Shaping a minibinder for a tetracyclin repressor-like domain

The starting design is a 63-residue minibinder that lays two helices and their connecting loop against a mostly helical surface. Its target is the tetracyclin repressor-like C-terminal domain-containing protein of Denitratisoma oestradiolicum. All structures and outcomes here are computed, so they are plausible predictions that no measurement has confirmed.

Target sequence, possibly one domain of the protein: MGSLELDLEQLLESLVQVMEKSPLALVLAALGKEQICDKSLATKLDPIFNERRRPLIEVLRRATLRRELPDDIDIGFAADIVIGPIINRLFFTGISVSQEDRKKFIRGALYGIHALNKPSAPDTKIFV

Starting binder: SEEAIRYDKFMFELLEEIEEYLEETDFEEINNPYSFWSAEQIRSFREIGKEYWEKKLEKERNS

Predicted starting complex, target first:
């Protein structure tokens, strides 16, 4: 039952490779900036940006069908946990993402996703 | 401004580099169900971007 980890590795490898072998990261950053003040551009980009998450969403959804993830998780939030550290490296820190890094990020994301689905700690009131 | 024209030309050139990447990349590699970005999505970014920066460059040239 390593299908989810393998699927995620393939997705992240493809993302990192296209971002490292082409100027796509710079183009996406620039389009992201320009669309803030240009509604016509934002309207054209919106369907493509929404579709970019679809392969990741489908991988996660299939994993719930295989019971590798709970069927009541917030799949969109889980997707954000998976992709966030990669985006941070590609756009903000510039630190490269090795295959070993991808494995660590995937493992950490899956642990975090499962932890979010666990019940809260029992009956500790938060004083306000 | 001259800086704005230089930047917009640079962006236009980057969009051409994306097309070169798409032409050189194995078709099966870009069009599998585990690609984070499909070739169609990347081409759409390129086409939208080229239209956007081409218009900016035309306005800048005519000012």
């Amino acid at each position: 039952m390593g299908s989810l980890e393998l699927d995620l590795e393939q997705l992240l490898e493809s993302l990192v490779q296209v971002m490292e072998k082409s100027p796509l990261a710079l183009v996406l950053a620039a389009l992201g900036k320009e669309q803030i003040c240009d509604k016509s551009l934002a309207t054209k980009l919106d369907p493509i940006f929404n579709e970019r998450r679809r392969p990741l969403i489908e991988v996660l959804r299939r994993a719930t069908l295989r019971r590798e993830l709970p069927d009541d998780i917030d799949i969109g939030f889980a997707a954000d946990i998976v992709i966030g550290p990669i985006i941070n490296r590609l756009f903000f820190t510039g630190i490269s993402v090795s295959q070993e890094d991808r494995k660590k990020f995937i493992r950490g994301a899956l642990y975090g996703i499962h932890a979010l689905n666990k019940p809260s700690a029992p009956d500790t009131k938060i004083f306000v | 401004s001259e800086e704005a024209i230089r930047y917009d030309k640079f962006m236009f050139e980057l969009l051409e580099e994306i097309e070169e990447y798409l032409e050189e990349t194995d078709f099966e590699e870009i069009n599998n169900p585990y690609s984070f970005w499909s070739a169609e999505q990347i081409r759409s970014f390129r086409e939208i971007g080229k239209e956007y920066w081409e218009k900016k460059l035309e306005k800048e040239r005519n000012s």

The binder's first helix covers target P23, L24, L26, V27 and A30 with M11, L14, L15 and I18. From the loop, binder Y34 reaches target D7, Q10 and V59. The second helix sets F36, W37 and F45 against largely hydrophobic surface, while its E51 and K56 form salt bridges with target K44 and E34. Each design is made from the best so far, called the parent sequence.

Q: Binder F36 touches target L15, R52, L56 and I83, and its backbone hydrogen-bonds to target S14. Is F36T predicted to hold the target more firmly than the parent sequence does?

A: No, far less firmly. The model cannot place this binder reliably. Small, polar threonine probably cannot replace the ring's broad hydrophobic contact.

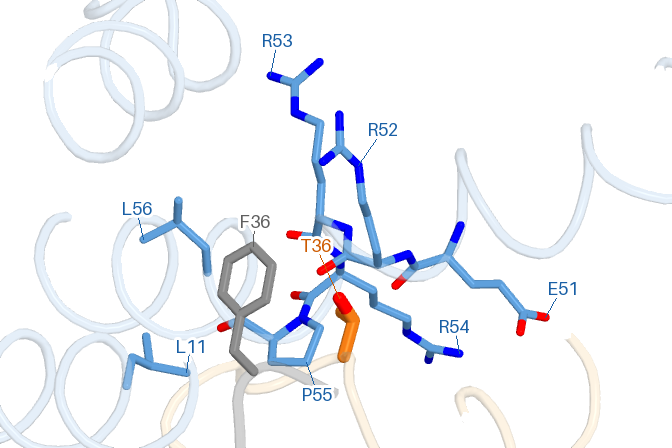
F36T overlaid on the parent's pose, with the old side chain gray, the new one orange and target residues, including R52, P55 and L56, blue. These views use one predicted model apiece and draw its polar contacts as dashes; a bond that most other predictions lack is treated as absent in the text.

Q: Binder Y7 only grazes target A30. Would Y7F hurt the modelled grip?

A: No, predicted binding holds steady. F7 makes no lasting contact, and the lost hydroxyl seems to contribute little at this edge.

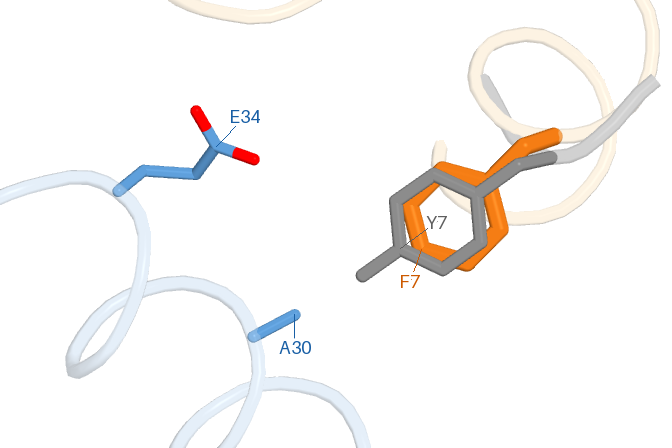
Y7F beside target A30 and E34.

Q: Binder S38, in the second helix, has no consistent partner on the target. Would S38A improve our hit?

A: Yes, a large predicted improvement, and this becomes the parent sequence. A38 rests against target S14, and binder N32 gains hydrogen bonds to target E13 and the Q10 backbone. Binder F36 lets go of target S14 and L15, and binder Y34 of target D7. Alanine favors a helix and has no hydroxyl to satisfy, which may help the neighboring loop settle.

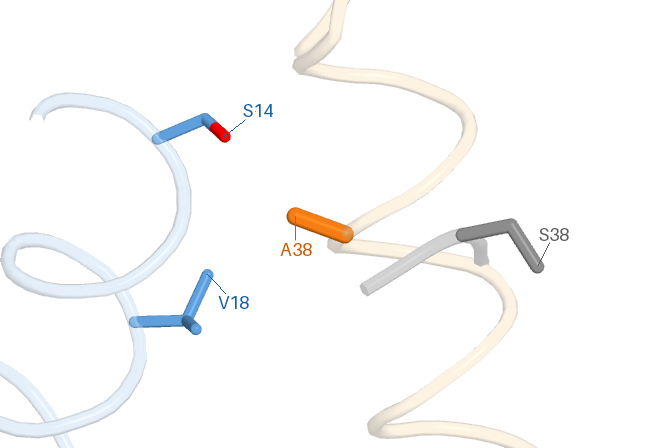
S38A beside target S14 and V18.

Q: Binder Y34 now touches target Q10, L11, P55 and V59 and hydrogen-bonds to R62, while binder K56 pairs with target E34. I need a design at least as good as the parent sequence. Does Y34F/K56F clear that bar?

A: No, it is predicted to fall far short. No dependable binding arrangement emerges. Phenylalanine can supply neither the hydrogen bond nor the salt bridge, and either loss could be responsible.

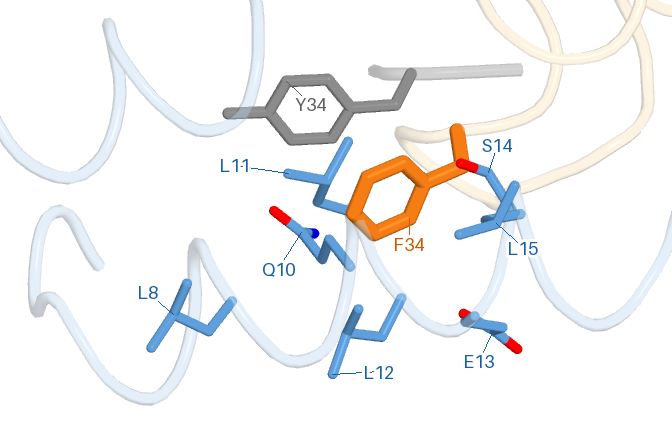
Y34F overlaid on the parent's pose, near target Q10, L11 and S14.

Q: Binder E17 lies against target P23, and binder E51 pairs with target K44. Real talk, is E17R/E51Y bad news?

A: Yes, predicted binding suffers badly, and the binder's placement becomes uncertain. Removing the salt bridge or putting a positive charge near target P23 might explain it, but the effects cannot be separated.

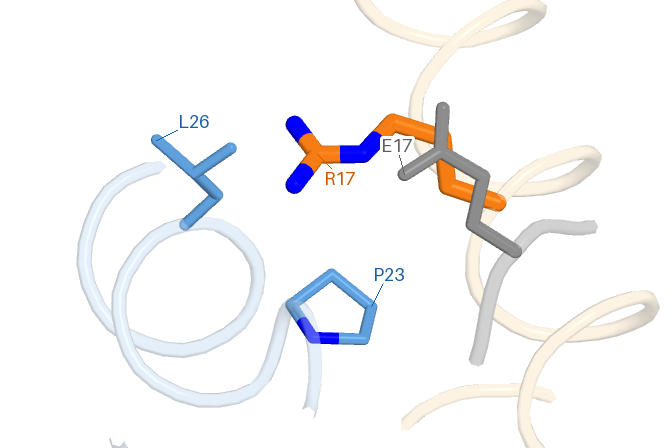
E17R beside target P23 and L26.

Q: Binder I18 nestles among target P23, L24 and V27. I'm curious, does I18S give a firmer hold in the model?

A: No, the predicted hold is much weaker. S18 loses touch with the patch, while binder E17 loses target P23 and binder Y21 loses target V18 and K21. New contacts elsewhere, such as binder F10 with target L26, do not compensate. Serine is probably too small and polar for this spot.

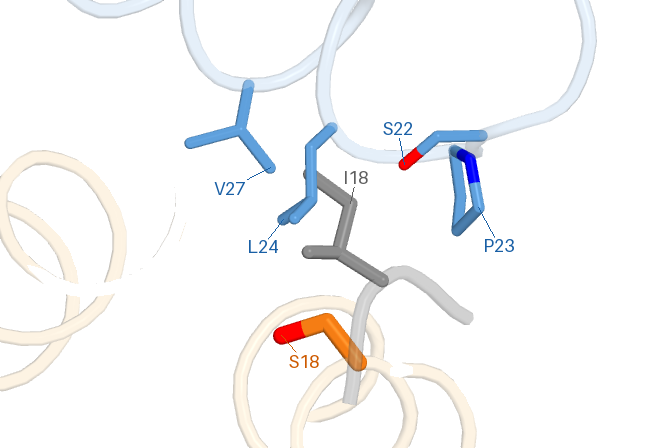
I18S beside target S22, P23, L24 and V27.

Q: Binder F45 spans target L24, L28, L45, I48, F49 and R52. Would F45I loosen the computed grip?

A: No, binding is expected to stay about level. The isoleucine reaches only target L24, L28 and I48, suggesting that a smaller hydrophobic group is enough. The parent sequence keeps F45.

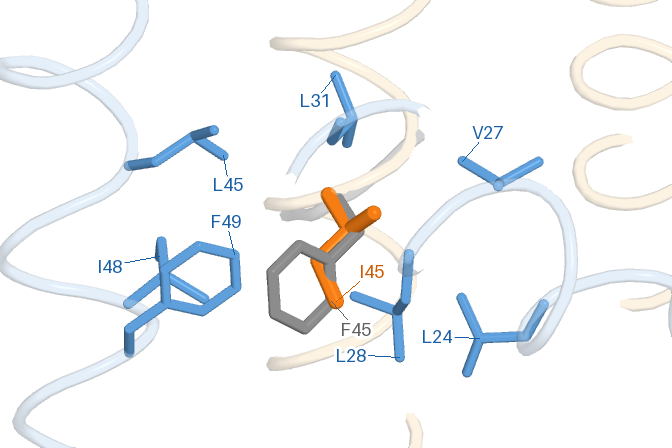
F45I among target L24, L28, L45, I48 and F49.

Q: Binder M11 touches target V27 and A30, and binder Q41 brushes target I48, E51 and R52. Would moving to M11I/Q41L improve our hit?

A: Yes, an improvement is predicted, and both swaps join S38A in the parent sequence. I11 keeps target A30, L41 leans on target R52, and binder W37 gains target L15. Leucine may suit the nonpolar stem of that arginine, though neither swap can be credited alone.

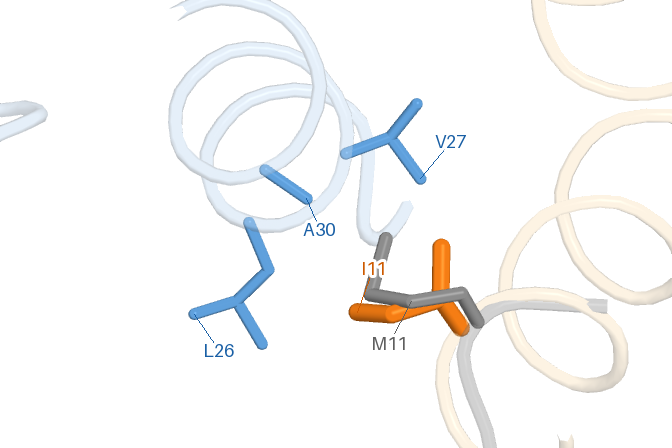
M11I beside target L26, V27 and A30.

Q: Binder E51 makes the salt bridge to target K44. Is E51D at least as good as the parent sequence?

A: Yes, it is a predicted match, though not carried forward. The shorter aspartate still reaches the lysine, so either acid seems to serve.

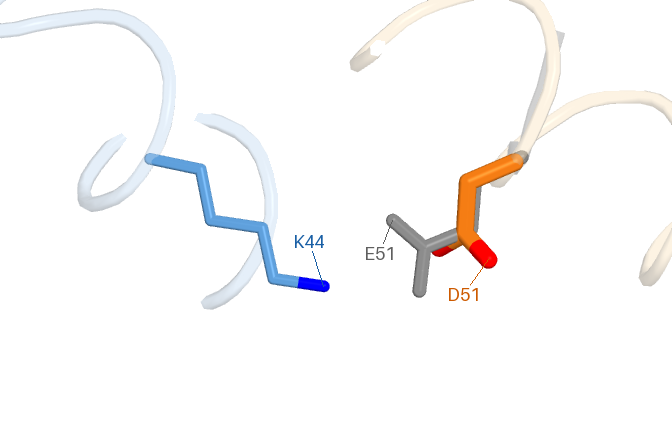
E51D beside target K44.

Q: Binder N31 sits in the loop without a regular target contact. Honestly, is N31E bad news?

A: No, the prediction is neutral. E31 also stays clear of the target, probably leaving its charge in water.

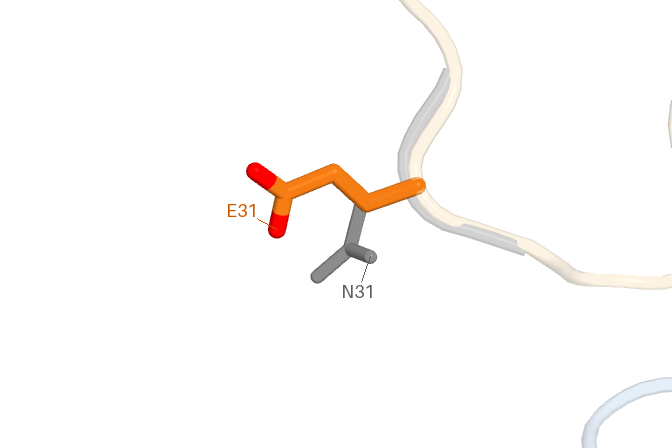
N31E, with no target residue near enough to draw.

Q: Binder Y7 skims target A30, and binder I18 meets target P23, L24 and V27. Would you expect Y7V/I18Y to bind more firmly than the parent sequence?

A: No, far less firmly by the prediction, which finds no convincing fit. Tyrosine may be too bulky where serine seemed too small, although Y7V could share the blame.

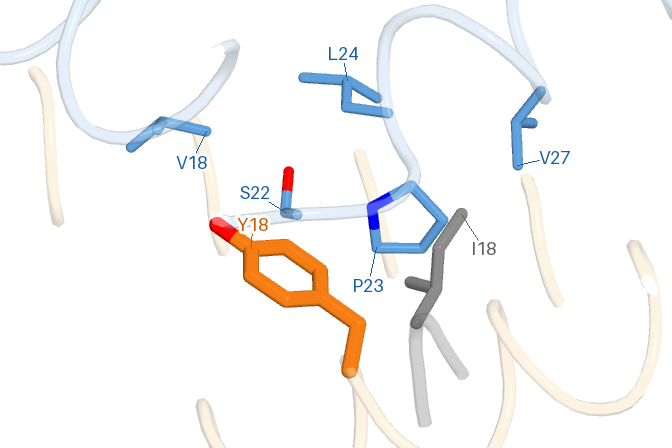
I18Y near target V18, P23, L24 and V27.

Q: Binder L14 covers target P23, L26 and V27. Would L14A hurt the modelled grip?

A: No, predicted binding barely moves. A14 retains only target P23, but binder F10 and I11 take up target L26, which may offset the loss. The parent sequence keeps L14.

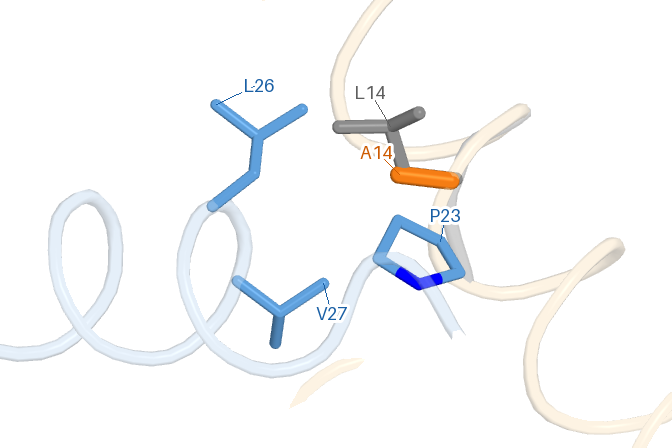
L14A beside target P23, L26 and V27.

Q: Binder L15 rests on target V27. Would L15I be a step up?

A: No, it is predicted to be a lateral change. Isoleucine preserves the contact, presumably because it is similar in size and equally nonpolar. The swap is not kept.

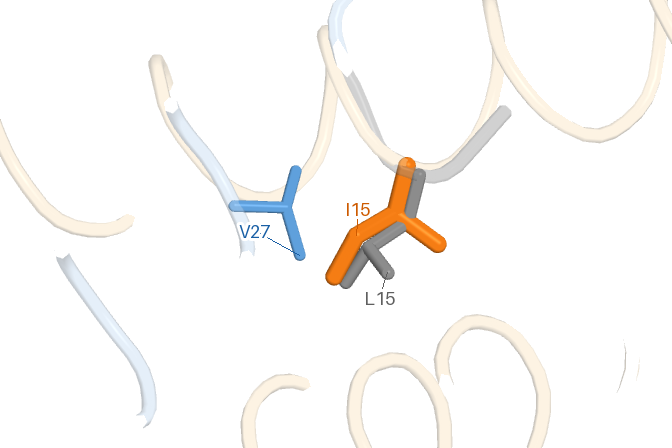
L15I beside target V27.

Q: Binder Y34 contacts target Q10, L11 and P55 and hydrogen-bonds to R62, and binder K56 bridges to target E34. Does Y34V/K56R measure up to the parent sequence?

A: No, the prediction puts it far below. R56 keeps the bridge, but V34 holds only target L11 and P55, and binder N32 loses its hydrogen bonds. This points toward the missing tyrosine, though Y34 is never changed alone.

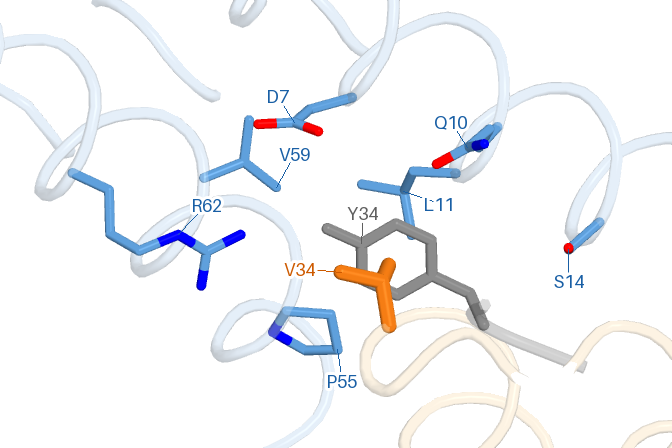
Y34V near target Q10, L11, P55 and R62.

Q: Binder N32 hydrogen-bonds to target E13 and the Q10 backbone, and binder S44 touches target I48. Frankly, does N32D/S44L spell trouble?

A: Yes, computed binding drops sharply. The binder shifts, with D32 hydrogen-bonding to target S14 and L44 meeting target L45. The first helix gives up contacts at target P23 and V27 and gains others at K33 and E34. Aspartate may be repelled by target E13, or the larger leucine may force the move.

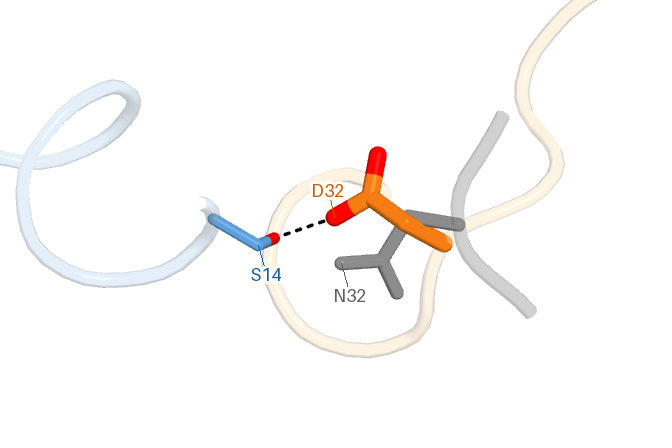
N32D beside target S14, with the two binders overlaid.

Q: Binder Y21 lies across target V18, K21 and S22, and binder I42 touches target L24. Is Y21L/I42A expected to hold the target more firmly?

A: No, the predicted hold is weaker. L21 keeps only target S22, A42 just skims target V18 and L24, and binder F45 also loses target L24. Both swaps shrink side chains, probably leaving this area less well covered.

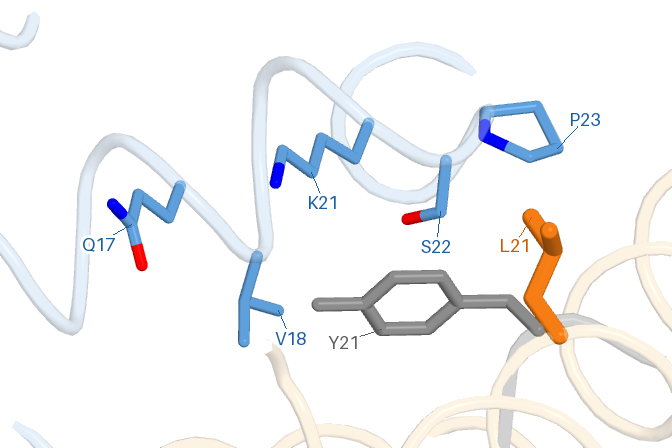
Y21L near target V18, K21 and S22.

Q: Binder I42 sits against target L24. Would I42K hurt the modelled grip?

A: Yes, it is predicted to weaken binding greatly. K42 finds no stable partner, and a new contact between binder F45 and target L31 does not make up for it. A charged group is probably costly beside this hydrophobic surface.

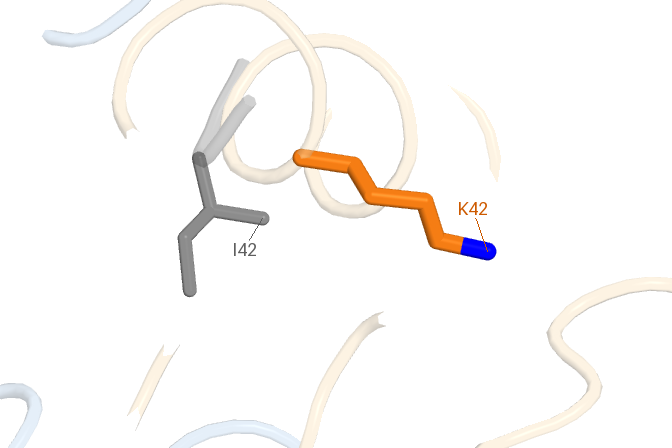
I42K with the two binders overlaid and no target residue near enough to draw.

The best design overall is M11I/S38A/Q41L, which has a confidently modelled interface and is predicted to bind far better than the start.

Final binder: SEEAIRYDKFIFELLEEIEEYLEETDFEEINNPYSFWAAELIRSFREIGKEYWEKKLEKERNS

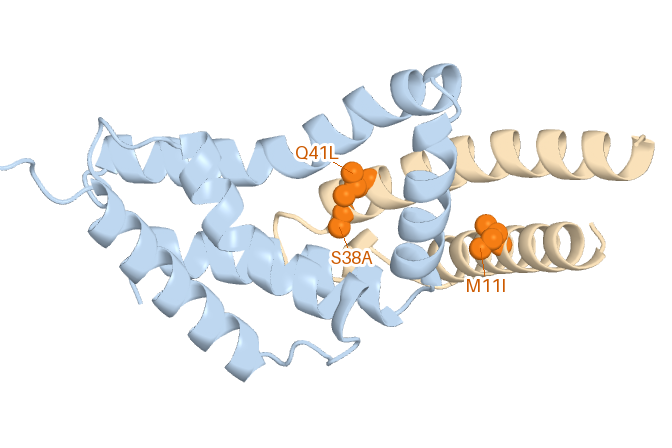
The whole final complex, with the target pale blue, the binder pale orange and the side chains changed from the start as orange spheres.

The predictions favor a binder that covers the target's hydrophobic stretch around P23, L24 and V27 with medium-sized nonpolar side chains, especially binder I18 and I42. They also favor a small alanine at binder 38, facing target S14 and V18, and I11 and L41 as a pair. Binder F36 looks worth keeping, although it is tested only in the starting design and is not among the final contacts.

On evidence from paired swaps, the predictions favor retaining binder N32 and Y34 for their hydrogen bonds to target Q10, E13 and R62, along with the ring of binder Y21. An acid at binder 51 and a base at 56 complement target K44 and E34. There is room for F7, A14, I15, E31, I45 or D51 in the binder, each taken singly. The predictions argue most clearly against a small polar residue at binder 18 or 36 and a positive charge at 42, and more tentatively against a bulky ring at 18 or disturbing the loop's hydrogen bonds.